# Tuning a nanobody against a carboxymuconolactone decarboxylase-like protein

The starting design was a 117-residue nanobody (VHH) set against a largely helical site on a carboxymuconolactone decarboxylase-like domain-containing protein. All structures and effects on binding described here came from computation rather than experiment.

Target sequence: MSETPTSRTPTSGTTTGTPTTARMAHPAMVLPDAMAALQALGRAVEAGPVPHRTHKLVQLRASQINGCGVCVDMHARELRAADVPEEAVWAVAAWRESPHFDEAERAALALTESVTRLADRGDTVPDAVWDAAADLFAEDELAALLLSIAGINLWNRLNAATRQPAGQRW

Starting nanobody: QVQLQESGGGLVQAGGSLRLSCAASGSTISGYGVGWYRQAPGKQRELVAVIRGGEANYADSVKGRFTISRDNAKNTVYLQMDSLRPEDTAVYYCNAFGLGSSYPDYWGQGTQVTVSS

This is the structural model for those sequences.
């Protein structure tokens, strides 16, 4: 028997519940050498001395601030795959009042917010935020952390500019 | 963690066809794409094709001959290789990548494709 077709006509893309269509093919898929470079950066950062969980927390937080749906979906799922409880994942957006994050994670999240919001502030990356991170992370850990934050911001900008839809399989 | 397993390689005569498979197992791969790379002896690994969602792109050297496709129910991506040439001889690797700072990216062990003249 035939499936009943939907009679609903989508309006300007905002009322159907259907994810937006990307404005173009993703730049990293259009430029394969750029994709390779971005992947190599990710590998170098993850090979550094910062735990996987910390990277994914900072990546999720930056992605929430920048409104990157692809990255919010991806990094929330990656935290769950790393056995981080759902409650902790939900709490990342409001981490200051959450019991789920230790002092190193809280310092990393604070640094993430400051580095992500550079254009929004006159006092970029306040000394207190820097000092808290520097007290808890060695130089090589700070380098990996900063590159993780900068790297996710790069991806957020590409995805947001091109309106990449979140949650797609392959 | 995600594990990728390639299959479908082998020896084929020029003009023939092969279909490679990349089966994913382990953690969720939502949001990931798959790239097929190849590496011939003495050459750098090069991208052949990528797929994510409804978006696919190909290296110029394989456009019109290779087709990348997916079966989400089986968590498998395919590379249909038609009109094969001796220049296509290489180890073919699949790679799962994210359109975010998703590391580690994931690689299969590779499958050999040999095209005889």

Numbering runs sequentially along each chain, without an antibody scheme. The binder's CDR3 lay across the target's helices, reaching M35, Q39, R43, K56 and W155. CDR2 covered the target's A25 and M29, while CDR1 and nearby framework gathered around its terminal W170.

## 1. Positions 98 and 99

The first design changed CDR3 with G to L at position 98 and L to I at position 99. The glycine had grazed the target's M74 and W155; the leucine had rested against H26, M29 and W155, its backbone hydrogen-bonded to N159. With both substitutions, the modelled complex seemed more tightly bound, and both were kept.

L98 settled against the target's M74, and I99 added M35 while losing the N159 bond. Fuller hydrophobic packing probably helped, though this design alone could not apportion credit.

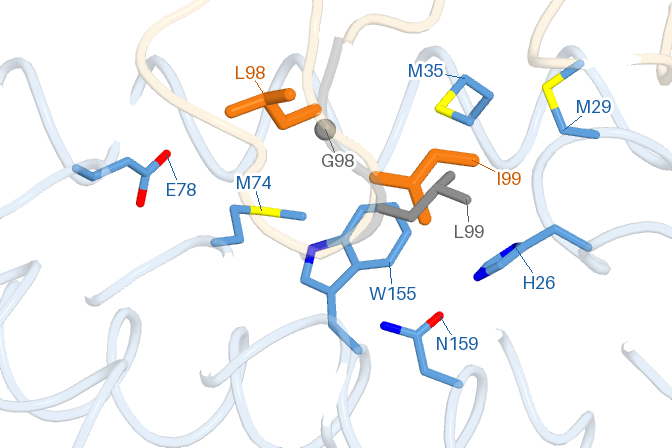
G98L and L99I (old side chains gray, new orange) with target residues in blue, including H26, M29, M35, M74 and W155. These views use one predicted model apiece and draw its polar contacts as dashes; the discussion ignores those that don't recur across predictions.

## 2. Positions 97 and 102

Next came F to A at position 97 and S to A at position 102. F97 had covered the target's M35 and Q39; S102 had touched Q39 and hydrogen-bonded to W155 and the L38 backbone. Predicted binding got worse.

Both alanines made only glancing contact. Lost aromatic packing, lost hydrogen bonds or both could have been responsible.

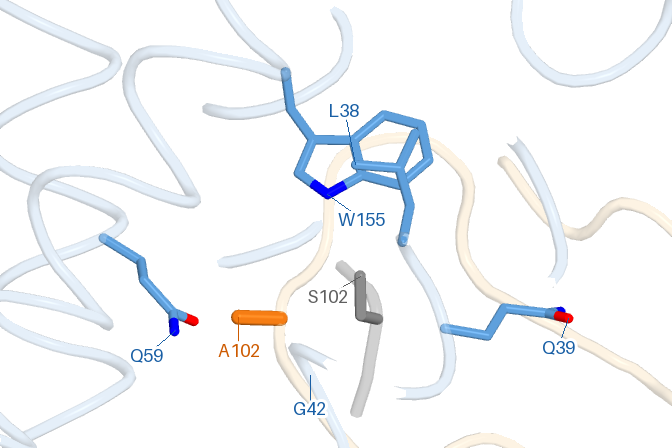
S102A with the target's L38, Q39 and W155.

## 3. Position 56

In CDR2, A to M at position 56 replaced a residue that only brushed the target's M29. On this prediction, the substitution would make binding no different, and it was not kept.

The methionine found no lasting contact, suggesting that its extra bulk lay outside the interface.

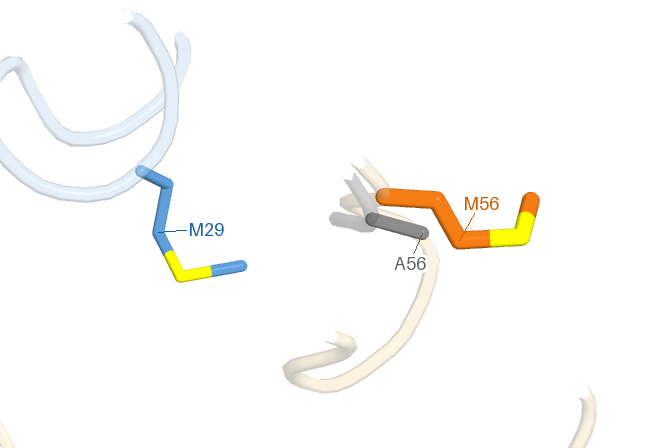
A56M with the target's M29.

## 4. Positions 53 and 105

This design paired G to A at position 53 with D to Y at position 105. G53 had skimmed the target's W170, and D105 had formed a salt bridge with R43. The binder ended up binding far worse in the model.

A53 remained marginal, while Y105 lay against the target's Q39. The missing charge pair was a likely cost, but the alanine could have contributed.

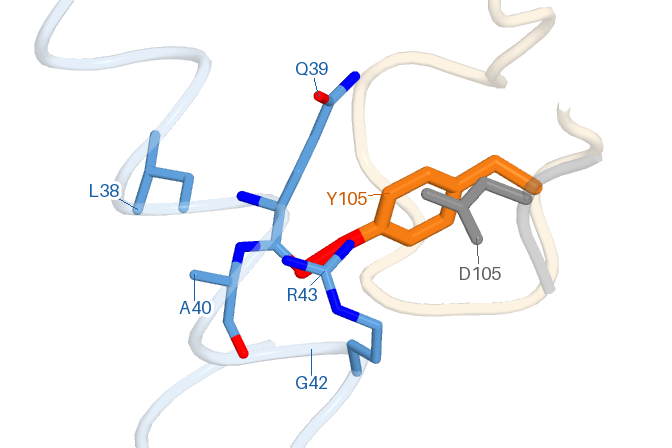
D105Y with the target's Q39 and R43.

## 5. Positions 28 and 103

The substitutions were T to V at position 28 and Y to F at position 103. T28 had scarcely reached the target's R169; Y103 had lain along R43, E46 and H52, with a backbone hydrogen bond to K56. Relative to the best design so far, this was predicted to be a much poorer binder.

V28 met the target's W170, and F103 shifted toward V45 and H55, keeping E46 and the backbone bond. Tyrosine's hydroxyl may suit these charged surroundings, but CDR1 contacts also rearranged, leaving the cause open.

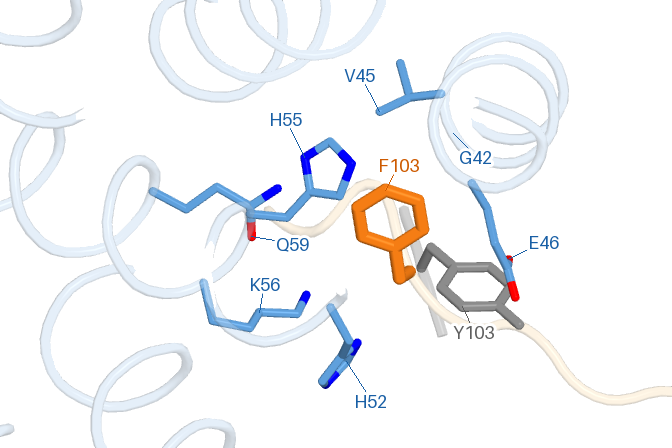
Y103F with the target's V45, E46, H52, H55 and K56.

## 6. Position 95

At the base of CDR3, N to T at position 95 replaced an amide hydrogen-bonded to the target's Q39. With threonine in place, the binder fell far short of the best design so far in predicted binding.

The complex could not be modelled reliably. The shorter, branched side chain may have failed to reach the glutamine or disturbed the loop's base.

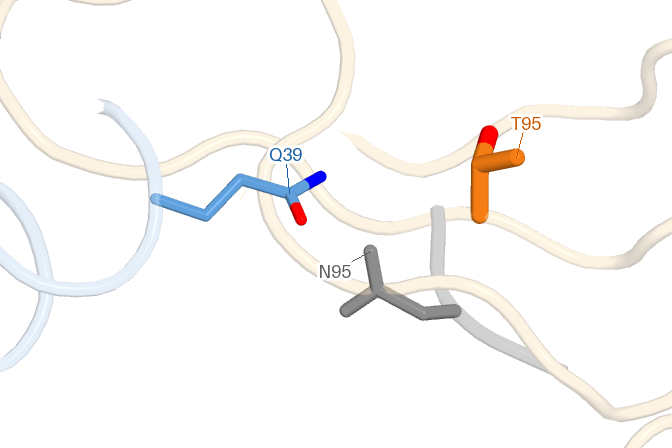
N95T with the target's Q39.

## 7. Position 101

S to V at position 101 changed a serine that touched the target's M74 and hydrogen-bonded to K56 and E78. With valine, the predicted complex seemed more loosely bound.

V101 only brushed the target's K56, Q59, I152 and W155. A nonpolar side chain cannot supply the hydrogen bonds that this charged pair apparently favored.

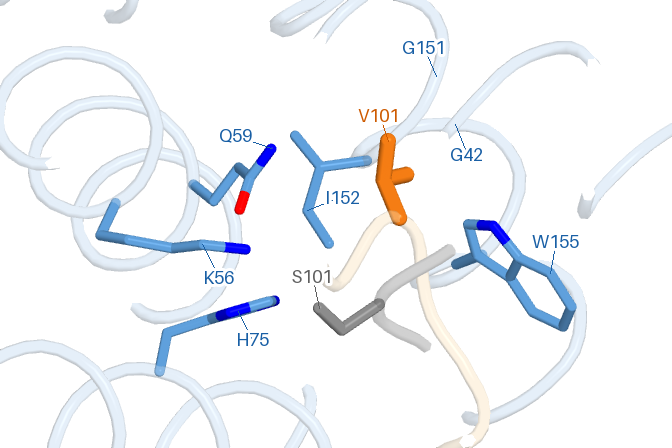
S101V with the target's K56, Q59, I152 and W155.

## 8. Position 98

L to M at position 98 exchanged the leucine resting on the target's M74 for an unbranched hydrophobe. Computed binding got much worse.

Methionine still touched the target's M74, so the contacts did not explain the drop. Leucine's less flexible shape may have supported the loop better.

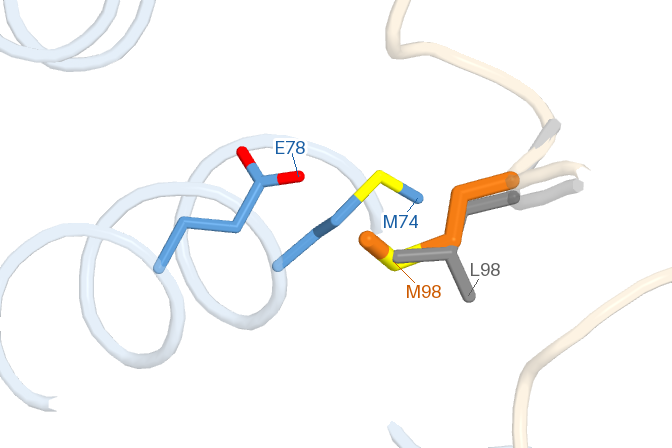
L98M with the target's M74 and E78.

## 9. Position 100

G to L at position 100 added a side chain where the binder's backbone hydrogen-bonded to the target's H75. On this prediction, it would make binding far weaker.

L100 reached the target's V70 and M74, but the H75 bond disappeared, as did the bond from the binder's S101 to the target's E78. The loop probably needed glycine's small size or backbone freedom.

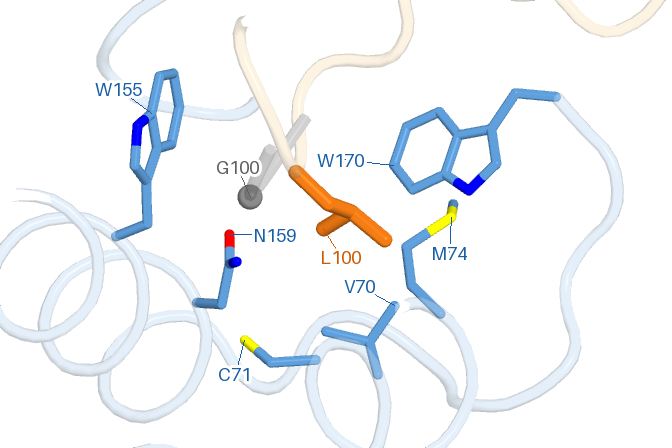
G100L with the target's V70, C71 and M74.

## 10. Position 99

I to H at position 99 altered the residue nestled among the target's H26, M29, M35 and W155. The binder was computed to bind far worse.

No trustworthy binding arrangement emerged. A flat, polar imidazole was presumably a poor fit for this mostly hydrophobic pocket.

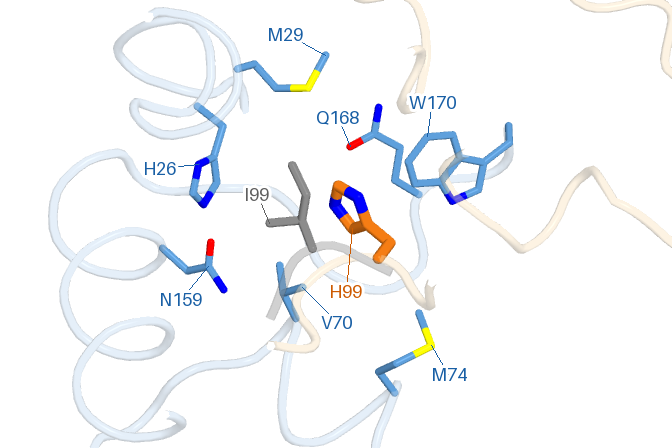
I99H with the target's H26, M29 and M74.

## 11. Position 33

In CDR1, G to A at position 33 changed a residue with no consistent target contact. Against the best design so far, this was predicted to be a better binder, and the alanine was carried forward.

A33 made no consistent contact either, so the interface offered no explanation. Alanine restricts the backbone and may have steadied the loop.

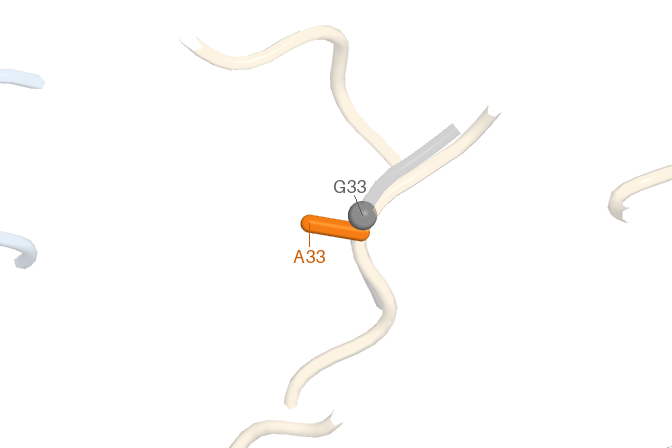
G33A, with no target residue close enough to be drawn.

## 12. Position 57

N to F at position 57 replaced a CDR2 asparagine that touched the target's P32 and hydrogen-bonded to the M29 and V30 backbone. With phenylalanine in place, the binder outperformed the best design so far in predicted binding, and the substitution stayed.

The ring spread over the target's A25, M29 and V30. Burying this nonpolar patch evidently outweighed the lost hydrogen bonds.

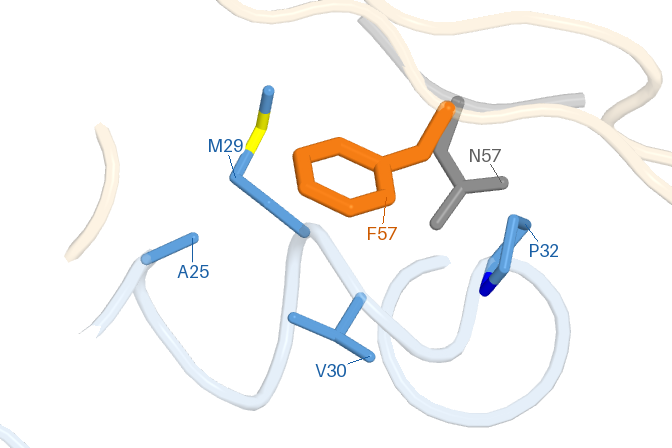
N57F with the target's A25, M29, V30 and P32.

## 13. Position 105

D to E at position 105 lengthened the acid paired with the target's R43. The modelled complex seemed about as tightly bound, and aspartate was retained.

E105 kept the salt bridge and hydrogen-bonded to the target's Q39, while the binder's S102 lost touch with that glutamine. Charge seemed to matter more than length.

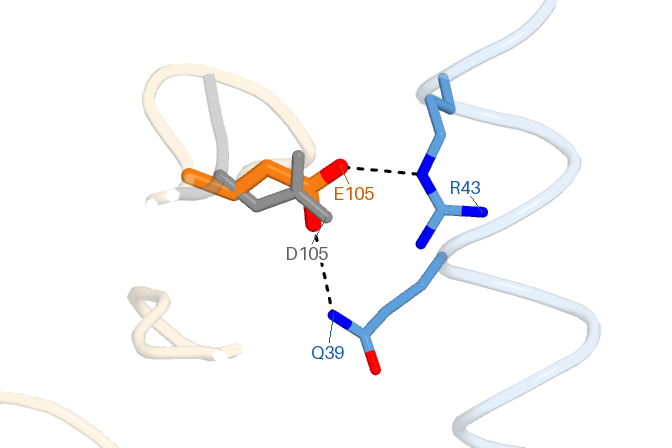
D105E with the target's Q39 and R43.

## 14. Positions 51 and 103

This design combined I to L at position 51 with Y to H at position 103. I51 had grazed the target's M29; Y103 had lain against R43 and E46, its backbone bonded to K56. Predicted binding got much worse.

L51 made no lasting contact, and H103 traded the tyrosine's partners for the target's E78. The binder's S101 also lost its bond to the target's K56. A displaced CDR3 was a plausible cause, though neither substitution was tested alone.

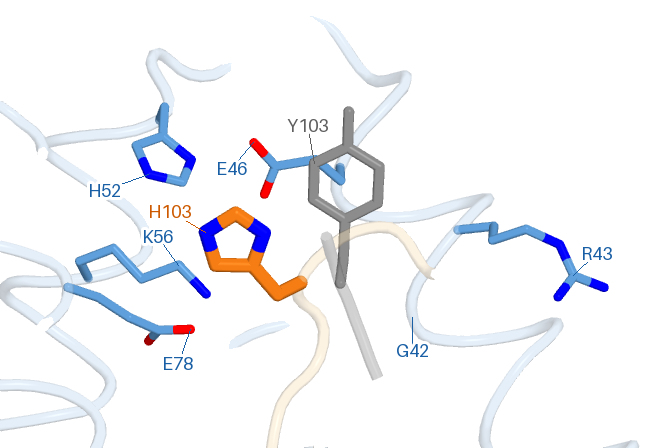
Y103H with the target's R43, E46, K56 and E78.

## 15. Position 52

R to V at position 52 shortened a CDR2 residue that touched the target's M29 and W170 and hydrogen-bonded to Q164. On this prediction, binding would be far weaker.

Valine kept the hydrophobic contacts but lost the hydrogen bond. The binder shifted, and Y103 let go of the target's K56, suggesting that arginine helped fix the overall orientation.

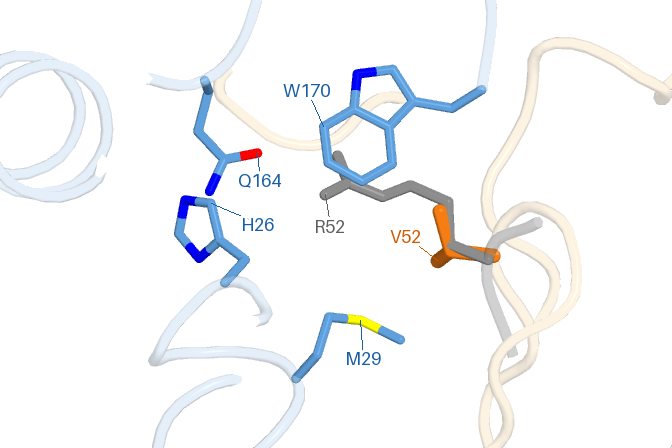
R52V with the target's M29, Q164 and W170.

## 16. Position 105

D to R at position 105 reversed the charge facing the target's R43. The binder ended up binding worse in the model.

R105 found no stable partner, and the binder moved, breaking the bonds from its N95 and S101 to the target's Q39 and K56. Repulsion between the arginines would fit the apparent preference for an acid here.

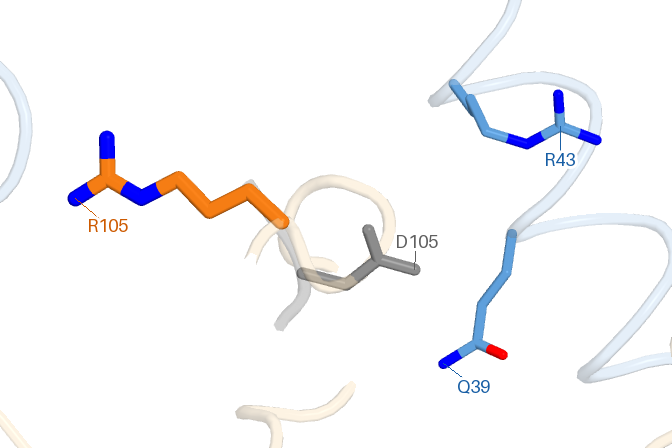
D105R with the target's Q39 and R43.

## 17. Position 102

S to G at position 102 removed a side chain that touched the target's Q39 and hydrogen-bonded to the L38 backbone. Relative to the best design so far, this was a poorer predicted binder.

Glycine only skimmed the target's Q39 and W155, and the binder's S101 lost its contacts with the target's K56, M74 and E78. The serine at 102 probably helped position its neighbor.

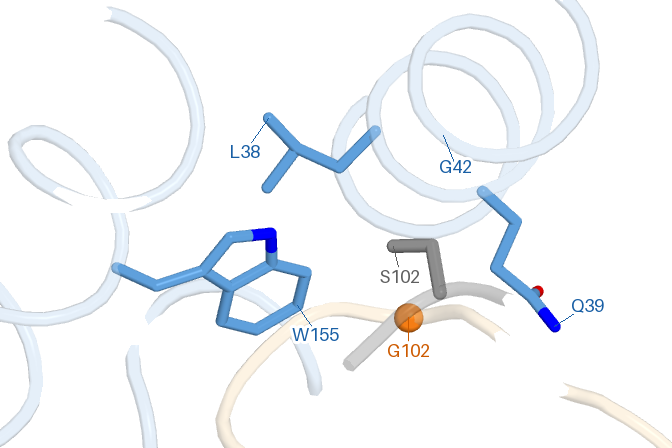
S102G with the target's L38, Q39 and W155.

## 18. Position 99

I to L at position 99 restored the starting residue amid the target's H26, M29, M35 and W155. With leucine in place, the binder underperformed the best design so far in predicted binding.

L99 kept the other partners but missed the target's M35. This single substitution suggested that isoleucine's branching filled the pocket better and had contributed to the first design's gain.

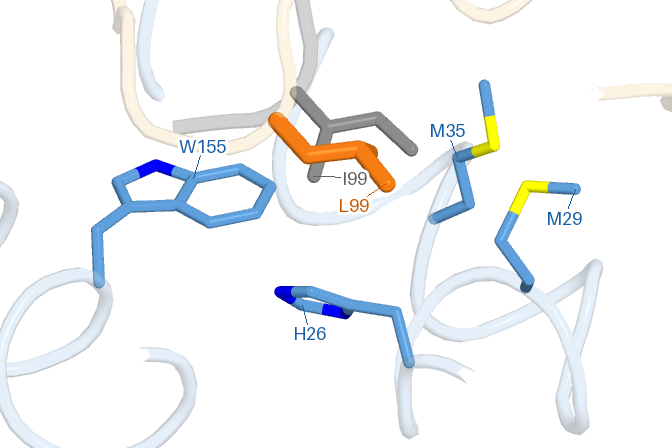
I99L with the target's H26, M29, M35 and W155.

## What the target wants from a binder

The best overall was design 12, carrying A33, F57, L98 and I99. It was predicted to bind far better than the start, with a confidently modelled interface.

Final nanobody: QVQLQESGGGLVQAGGSLRLSCAASGSTISGYAVGWYRQAPGKQRELVAVIRGGEAFYADSVKGRFTISRDNAKNTVYLQMDSLRPEDTAVYYCNAFLIGSSYPDYWGQGTQVTVSS

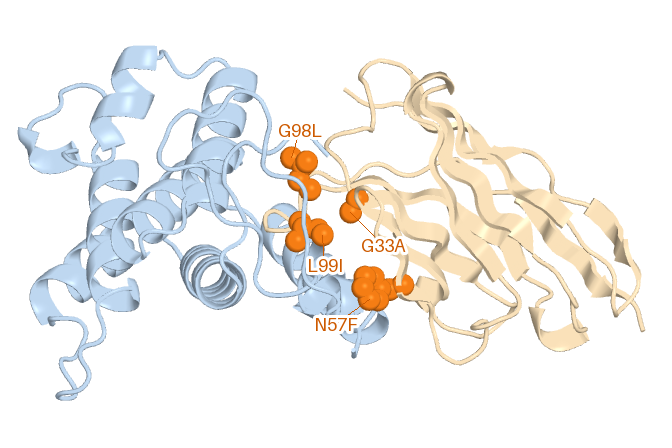
The final complex, with the target pale blue, the binder pale orange and side chains that differ from the start as orange spheres.

The predictions favored closely fitted hydrophobes on the target's nonpolar patches: isoleucine at binder position 99 among M29, M35 and W155, leucine at 98 against M74, and phenylalanine at 57 over A25, M29 and V30. Alanine was preferred to glycine at 33, probably for an indirect reason.

Around these, they favored specific polar partners: asparagine at 95 for the target's Q39, serine at 101 for K56 and E78, serine at 102 for the L38 backbone, arginine at 52 for Q164, and either acid at 105 for R43. The binder's F97 and Y103 also looked worth keeping, though they were only changed alongside other residues.

The predictions argued against bulk in place of the binder's G100, histidine at 99, a positive charge at 105, and removing CDR3's hydrogen-bonding side chains. Even conservative exchanges, to methionine at 98 or leucine at 99, cost predicted binding, so shape appeared to matter as well as hydrophobicity.